# Designing an Antibody Against a Basic Helical Face of TraD

Arginine and lysine crowded the targeted face of TraD, a conjugal transfer protein from Alphaproteobacteria. Beside them lay a small hydrophobic patch and a few acidic and polar residues. An antibody here had to answer dense positive charge without neglecting the greasy patch. Its two chains, VH and VL, shared that work. All structures and outcomes below are computed: a model's judgement of each predicted interface, not a laboratory measurement, decided how a candidate fared.

Target, TraD (possibly one domain of it): MKRRERTRQLIELGGLVAKAGLVELTDDDRAVIFGLLTSAAATLQGEDRDQALVLWRRRGKRAFGNERDG

Starting design, VH and VL: VH: QVHLVQSGAEVKKPGASVKVSCKASGYNFTRYDIHWVRQAPGQRLEWMGWIDPNSGKTRYSQKFQDRVTITRDTSASTAYMELSSLRSEDTAVYYCALEYLYDDVETLAIWGQGTMVTVSS VL: DIVMTQSPDSLAVSLGERATINCKSSQNLLNSLNRKNNLAWYQQKPGQPPKLLFYWASNRFSGVPDRFSGSGSGTDFTLTISSLQAEDVAVYYCHQDLVDPYTFGGGTKVEIK

Backbone model:
């Protein structure tokens, strides 16, 4: 049960990469996708962490709304 | 049209709890965060926290973290703020407000009418 | 927490004259990721909720009269009413939403002289 829950959560998180259009934008280059994710992680480890979380949350919610409305 | 309607005024004794409701209409309830902000008589506005109605995720001001609980009922398009262990200094008008506009605008554009909570012995 | 300091605490202005309200933040409100100043202005009349006037320091919210203007950047911001009208009597608040806890200024009460 816990292993299946973890797998489902990981699939859902991976789906965000597709929803953001990154598979198409990078021609599914996994090194590029990982590079941009580690760059985002570096921002969250730095002095801009709190403002990044606020901004990215707002953008993410807006993007989800556009998909569902549209 | 988007608007937020809050439950009516409450009178409470010290040590009690209060639960204020905020019913949303005119938009997809799960799309935007709902914030709670209070204002004691003659004082500045004070942010208490927010809820993401889609996930139920919350963020609380550290000042209130031990006493505030923000929840929602998506089927009723309603958010709730519960404040426990009330003190006389919790006497205030409590507002819900919507963090949204159609841009990347990130400020509280739509406010409920306010709910007066009076805490007296 | 980012402290928001308004000045003056109150001001009395003759009808048709200019009212100027200042707001200082204890930290830079410019979000380095999108280059926007996370400063909003609100108007509040007695018994009413706050009403949004400006976001991103200088962007006018829908329905706000042209006599209102917002300006400033970084830590210093100004709300100006170019020609005060009777309906502008209110308390005005600045507000930062760069990082939580989101904080408000102490308010500036505008009255007719």
């Amino acid at each position: 049960m816990k292993r299946r829950e973890r797998t489902r959560q990981l699939i859902e998180l991976g789906g965000l990469v597709a929803k953001a259009g990154l598979v198409e934008l990078t021609d599914d280059d996994r090194a590029v996708i990982f590079g941009l994710l580690t760059s985002a992680a570096a921002t969250l480890q730095g002095e801009d962490r709190d403002q990044a979380l606020v901004l990215w949350r707002r953008r993410g919610k807006r993007a989800f709304g556009n998909e569902r409305d549209g | 049209q988007v608007h937020l309607v809050q439950s009516g005024a409450e009178v409470k004794k010290p040590g009690a709890s209060v639960k204020v409701s905020c019913k949303a209409s005119g938009y997809n309830f799960t799309r935007y965060d709902i914030h709670w902000v209070r204002q004691a008589p003659g004082q500045r506005l004070e942010w208490m926290g927010w809820i993401d109605p889609n996930s139920g995720k919350t963020r609380y001001s550290q000042k209130f973290q031990d006493r505030v609980t923000i929840t929602r009922d998506t089927s009723a398009s309603t958010a709730y703020m519960e404040l426990s262990s009330l003190r006389s200094e919790d006497t205030a008008v409590y507002y819900c407000a919507l963090e949204y506009l159609y841009d990347d605008v990130e400020t509280l554009a739509i406010w409920g009418q306010g709910t007066m909570v009076t805490v007296s012995s | 927490d980012i402290v928001m300091t308004q000045s003056p605490d109150s001001l009395a202005v003759s009808l048709g004259e200019r009212a100027t309200i200042n707001c200082k933040s204890s930290q830079n409100l410019l979000n380095s990721l999108n280059r926007k100043n996370n400063l909003a202005w609100y108007q509040q009349k007695p018994g009413q909720p706050p009403k949004l006037l400006f976001y991103w320091a200088s962007n006018r919210f829908s329905g706000v009269p042209d006599r209102f203007s917002g300006s400033g950047s970084g830590t210093d911001f100004t709300l100006t009413i170019s020609s005060l009208q009777a309906e502008d009597v209110a308390v005005y608040y600045c507000h930062q939403d760069l990082v939580d806890p989101y904080t408000f200024g102490g308010g500036t009460k505008v009255e007719i002289k």

Numbering runs sequentially along each chain. On the target, R57, R58, R59, K61 and R62 formed the basic stretch, A52, L55 and W56 the hydrophobic patch, and D48 and Q51 a polar edge. Each candidate was compared with the working design, the best so far.

## CDR-H1 and CDR-L1: two edges of the site

The first candidate carried two edits, VH D33Q in CDR-H1 and VL S32N in CDR-L1. Predicted affinity was higher, and both entered the working design. VH D33 had formed salt bridges with target R57 and K61; Q33 kept only a slight contact with R57. VL N32 retained the hydrogen bonds of S32, from its side chain to D48 and its backbone to Q51, and also rested against D48. The larger polar side chain may have suited that edge, but the pair left credit unassigned.

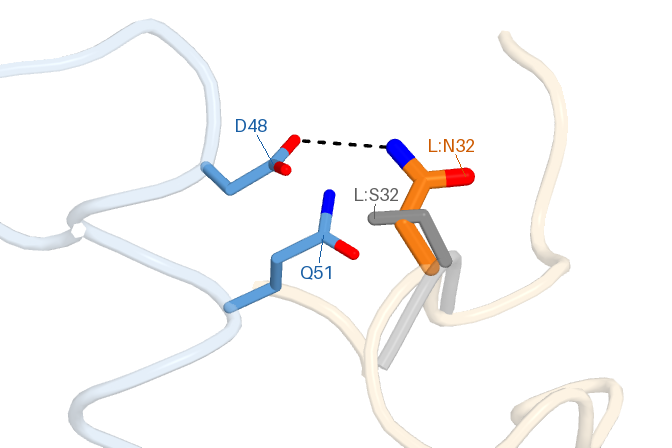
VL S32N, with the old side chain gray, the new one orange and target residues D48 and Q51 blue. Dashes in these pictures mark polar contacts in a single prediction; some don't hold up in repeat predictions, and the text doesn't count them.

## CDR-L3: beside V54 and R58

Next came VL D100L. Predicted affinity was higher again, and the edit was kept. D100 had no steady contact with the target, whereas L100 lightly touched V54. A hydrophobic side chain plausibly suited this neighbor better than a charged one, though so slight a contact explains only part of the result.

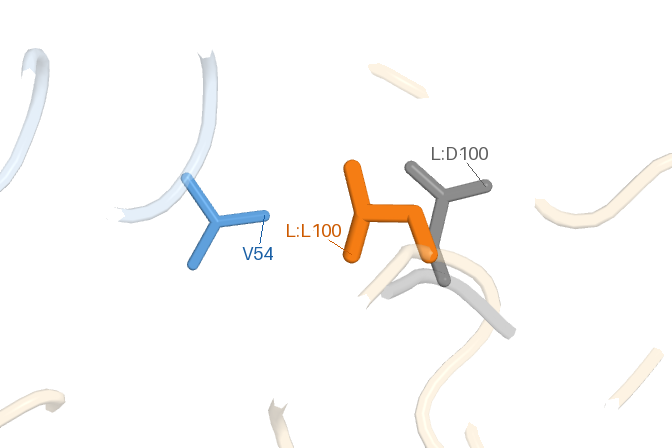
VL D100L beside target residue V54.

Two further CDR-L3 edits, VL V99L and VL Y102H, were tried together. Predicted affinity was far lower, so the working design stood. L99 still lay against D50 and Q51, as V99 had. Y102, however, had hydrogen-bonded to R58, and H102 only grazed it. The lost bond probably mattered, although the pairing prevents a firm verdict on either edit.

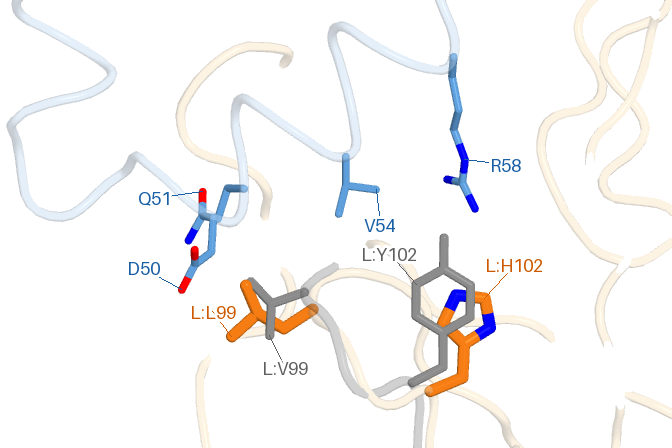
VL V99L and Y102H, with target residues D50, Q51, V54 and R58.

VL L98Y was tested alone. Predicted affinity was far lower, and L98 stayed. This leucine had rested on Q51; the model could not place Y98 with confidence. The bulkier, more polar ring may have fitted poorly, but the contacts offer no clear explanation.

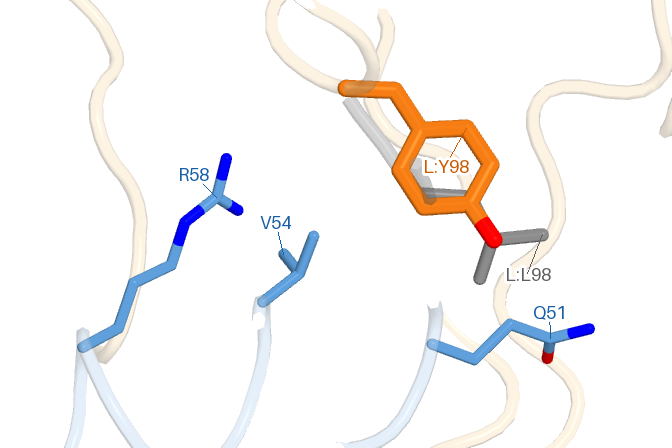
VL L98Y, with target residues Q51, V54 and R58.

## CDR-H1: position 33 and the basic stretch

The following candidate made a single edit, VH Q33D, restoring the starting residue. Predicted affinity was higher, and D33 returned to the working design. Q33 had hydrogen-bonded to R57 and lain against it; D33 instead formed salt bridges with both R57 and K61. Negative charge between two positive residues is a natural match. The result also made S32N the likelier source of the first gain, though D100L had since changed the background.

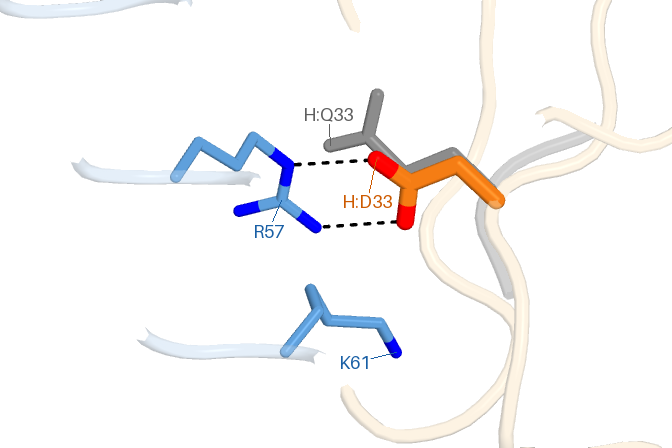
VH Q33D, facing target residues R57 and K61.

## CDR-L1: the hydrophobic patch and R59

VL L33A was paired with VL Y102L. Predicted affinity was far lower, and neither edit was kept. L33 had covered A52, L55 and W56, while A33 only lightly touched L55. L102 lost the hydrogen bond to R58 and had no steady contact of its own. Lost hydrophobic cover and a lost polar bond both fit the drop; their shares cannot be separated.

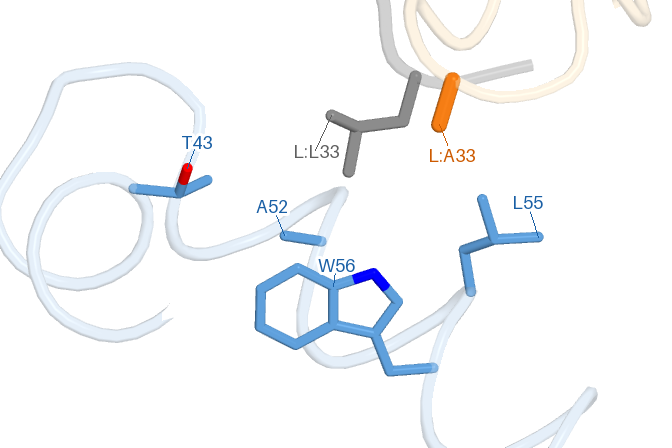
VL L33A, with target residues T43, A52, L55 and W56.

VL L33Y and VL N34L altered neighboring positions. Predicted affinity was lower, and the working design was unchanged. Y33 still met L55 but no longer A52 or W56, while L34 lay against L55 much as N34 had. The narrower cover from position 33 may explain the loss, with the joint test leaving some doubt.

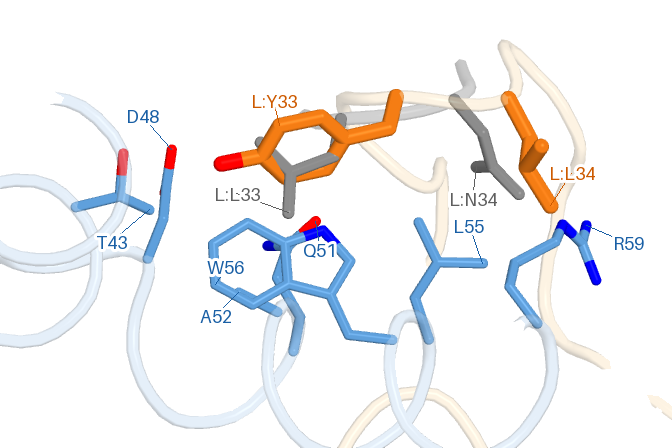
VL L33Y and N34L, with target residues T43, D48, Q51, A52, L55, W56 and R59.

Another pair joined VH E99D in CDR-H3 to VL N34D in CDR-L1. Predicted affinity was higher, and both edits were carried forward. D99 kept E99's salt bridge and packing with R58. D34 kept N34's contact with L55 and added a salt bridge with R59. That new charge pairing is the clearer candidate for the gain, but neither edit was isolated.

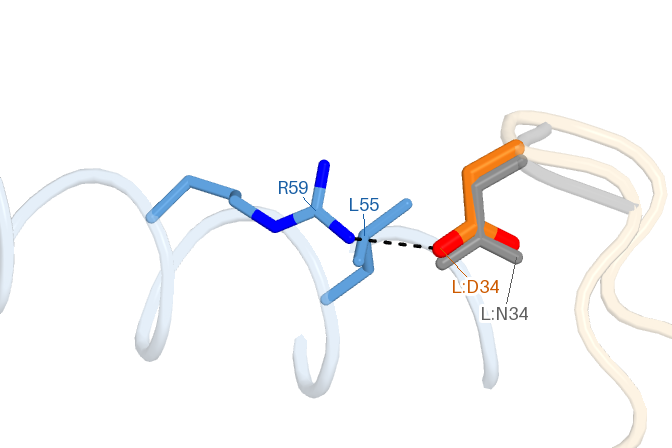
VL N34D, with target residues L55 and R59.

## The heavy chain's outer contacts

In CDR-H1, VH R31Y was tried next. Predicted affinity was essentially unchanged, and R31 was retained. R31 rested on G65 and formed a salt bridge with D69. Y31 kept the G65 contact, reached R68 and D69, and hydrogen-bonded to D69. Broader packing and a polar bond may have offset the lost charge pairing.

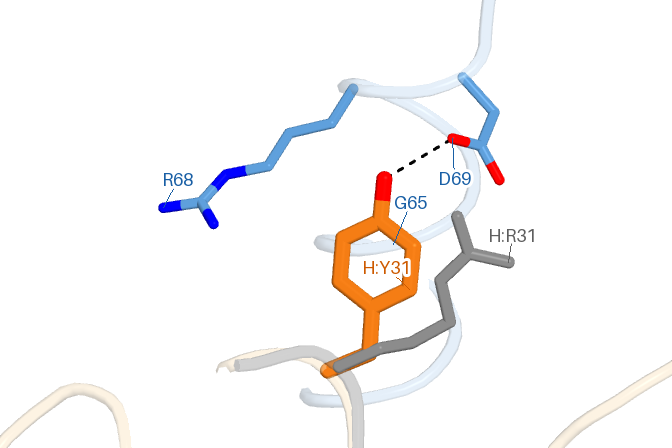
VH R31Y, with target residues G65, R68 and D69.

VH N54S in CDR-H2 was combined with VH T107S in CDR-H3. Predicted affinity stayed level, and neither edit was adopted. N54 had lightly touched K61 and R68, and S54 only K61; residue 107 grazed R58 either way. Small polar swaps at such weak contacts would be expected to matter little.

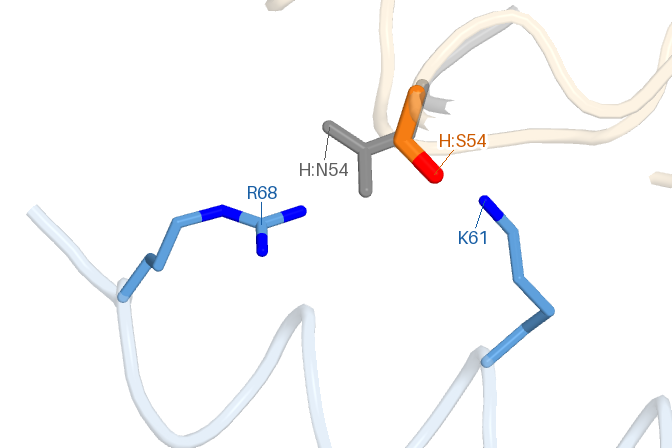
VH N54S, with target residues K61 and R68.

VH Y102V, also in CDR-H3, was then tested alone. Predicted affinity did not move appreciably, and Y102 remained. Both side chains made only a slight contact with R62, so the aromatic ring seemed to contribute little here. This VH tyrosine is distinct from VL Y102, which bonded to R58.

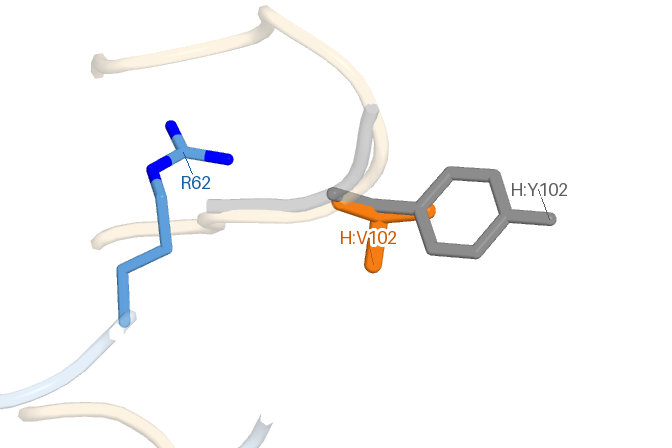
VH Y102V, near target residue R62.

## Where the chains share the basic face

VL L33Q and VL D97Q arrived together. Predicted affinity was lower, and the working design kept L33 and D97. Q33 gained a hydrogen bond to D48 but lost contact with W56. Q97 still lay against R58 without D97's salt bridge. Replacing a charged partner of arginine with a neutral one may have cost binding in the model, as may the altered hydrophobic cover.

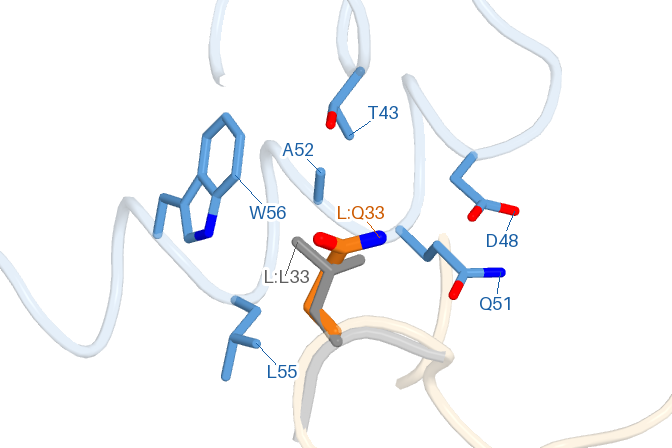
VL L33Q, with target residues T43, D48, Q51, A52, L55 and W56.

VH V105D and VL D97E formed the next pair. Predicted affinity was far lower, and both were dropped. E97 preserved D97's packing and salt bridge with R58. D105, though, lost the backbone hydrogen bond V105 had made to R62, and nearby VH L101 lost its packing on R58, K61 and R62. Those losses point toward V105D, without proving its role.

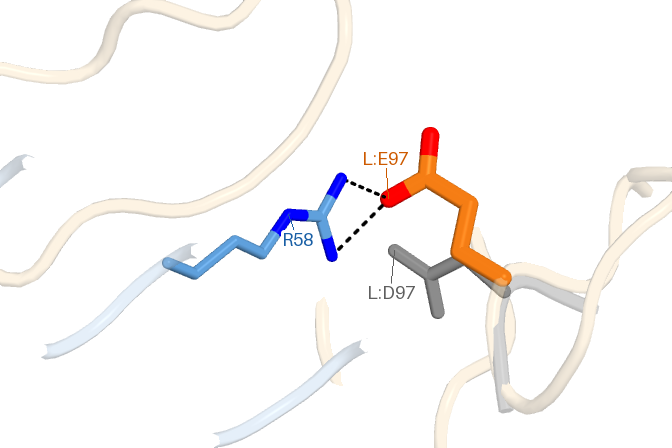
VL D97E, with target residue R58.

VL N32R returned to the polar edge. Predicted affinity was about the same, so N32 stayed. R32 formed salt bridges with E47 and D48 and kept the backbone hydrogen bond to Q51. Yet VH T30 lost its hydrogen bond to R68, which may have balanced the new charge pairing.

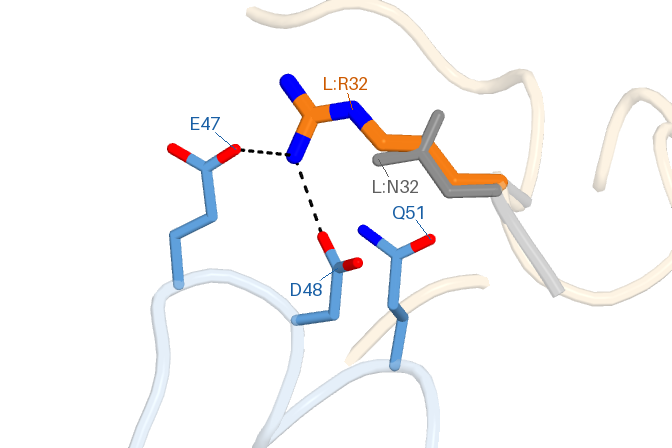
VL N32R, with target residues E47, D48 and Q51.

VH E106Y was tried alongside VL L33R. Predicted affinity was lower, and neither edit was kept. E106 had formed salt bridges with R59 and R62; Y106 instead hydrogen-bonded to the backbones of R58 and R62. R33 gained a salt bridge with D48 but lost contact with A52. Giving up negative charge among arginines may have hurt, though the shared test leaves the cause open.

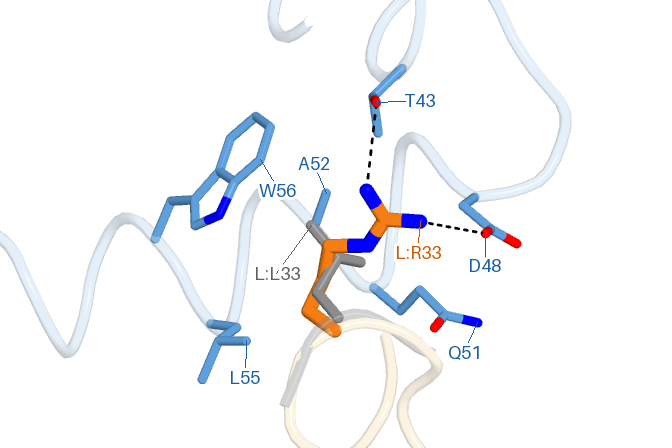
VL L33R, with target residues T43, D48, Q51, A52, L55 and W56.

## The assembled interface

The best design overall was the one reached with VH E99D and VL N34D. Relative to the start, it also carried VL S32N and D100L, and its predicted affinity was far higher.

Final design, VH and VL: VH: QVHLVQSGAEVKKPGASVKVSCKASGYNFTRYDIHWVRQAPGQRLEWMGWIDPNSGKTRYSQKFQDRVTITRDTSASTAYMELSSLRSEDTAVYYCALDYLYDDVETLAIWGQGTMVTVSS VL: DIVMTQSPDSLAVSLGERATINCKSSQNLLNNLDRKNNLAWYQQKPGQPPKLLFYWASNRFSGVPDRFSGSGSGTDFTLTISSLQAEDVAVYYCHQDLVLPYTFGGGTKVEIK

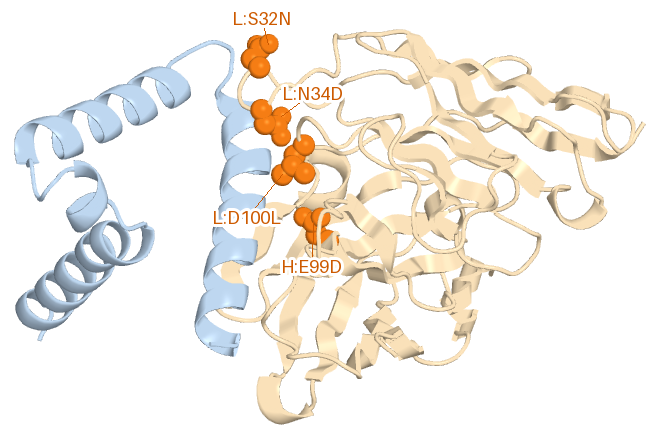
The final complex, with TraD pale blue, the antibody pale orange and side chains that differ from the start as orange spheres.

## What this target wanted from a binder

The predictions favored acidic side chains facing the basic stretch. VH D33 answered R57 and K61, with the clearest support, since Q33D was tested alone. VH D99, VH E106, VL D34 and VL D97 paired with R58, R59 or R62, but their edits were tested only in combination.

The patch of A52, L55 and W56 favored leucine at VL 33: alanine, tyrosine, glutamine and arginine all accompanied lower predicted affinity, though each had a partner edit. VL L98 was best left alone, and VL L100 suited the spot near V54. VL Y102 appeared worth keeping for its hydrogen bond to R58, again with shared evidence.

At the polar edge, VL 32 accepted asparagine or arginine. VH 31, 54 and 102 tolerated the changes tried, offering little leverage. The patterns to avoid were trimming the hydrophobic cover, giving up acidic partners of the arginines, and disturbing CDR-H3 around VH V105.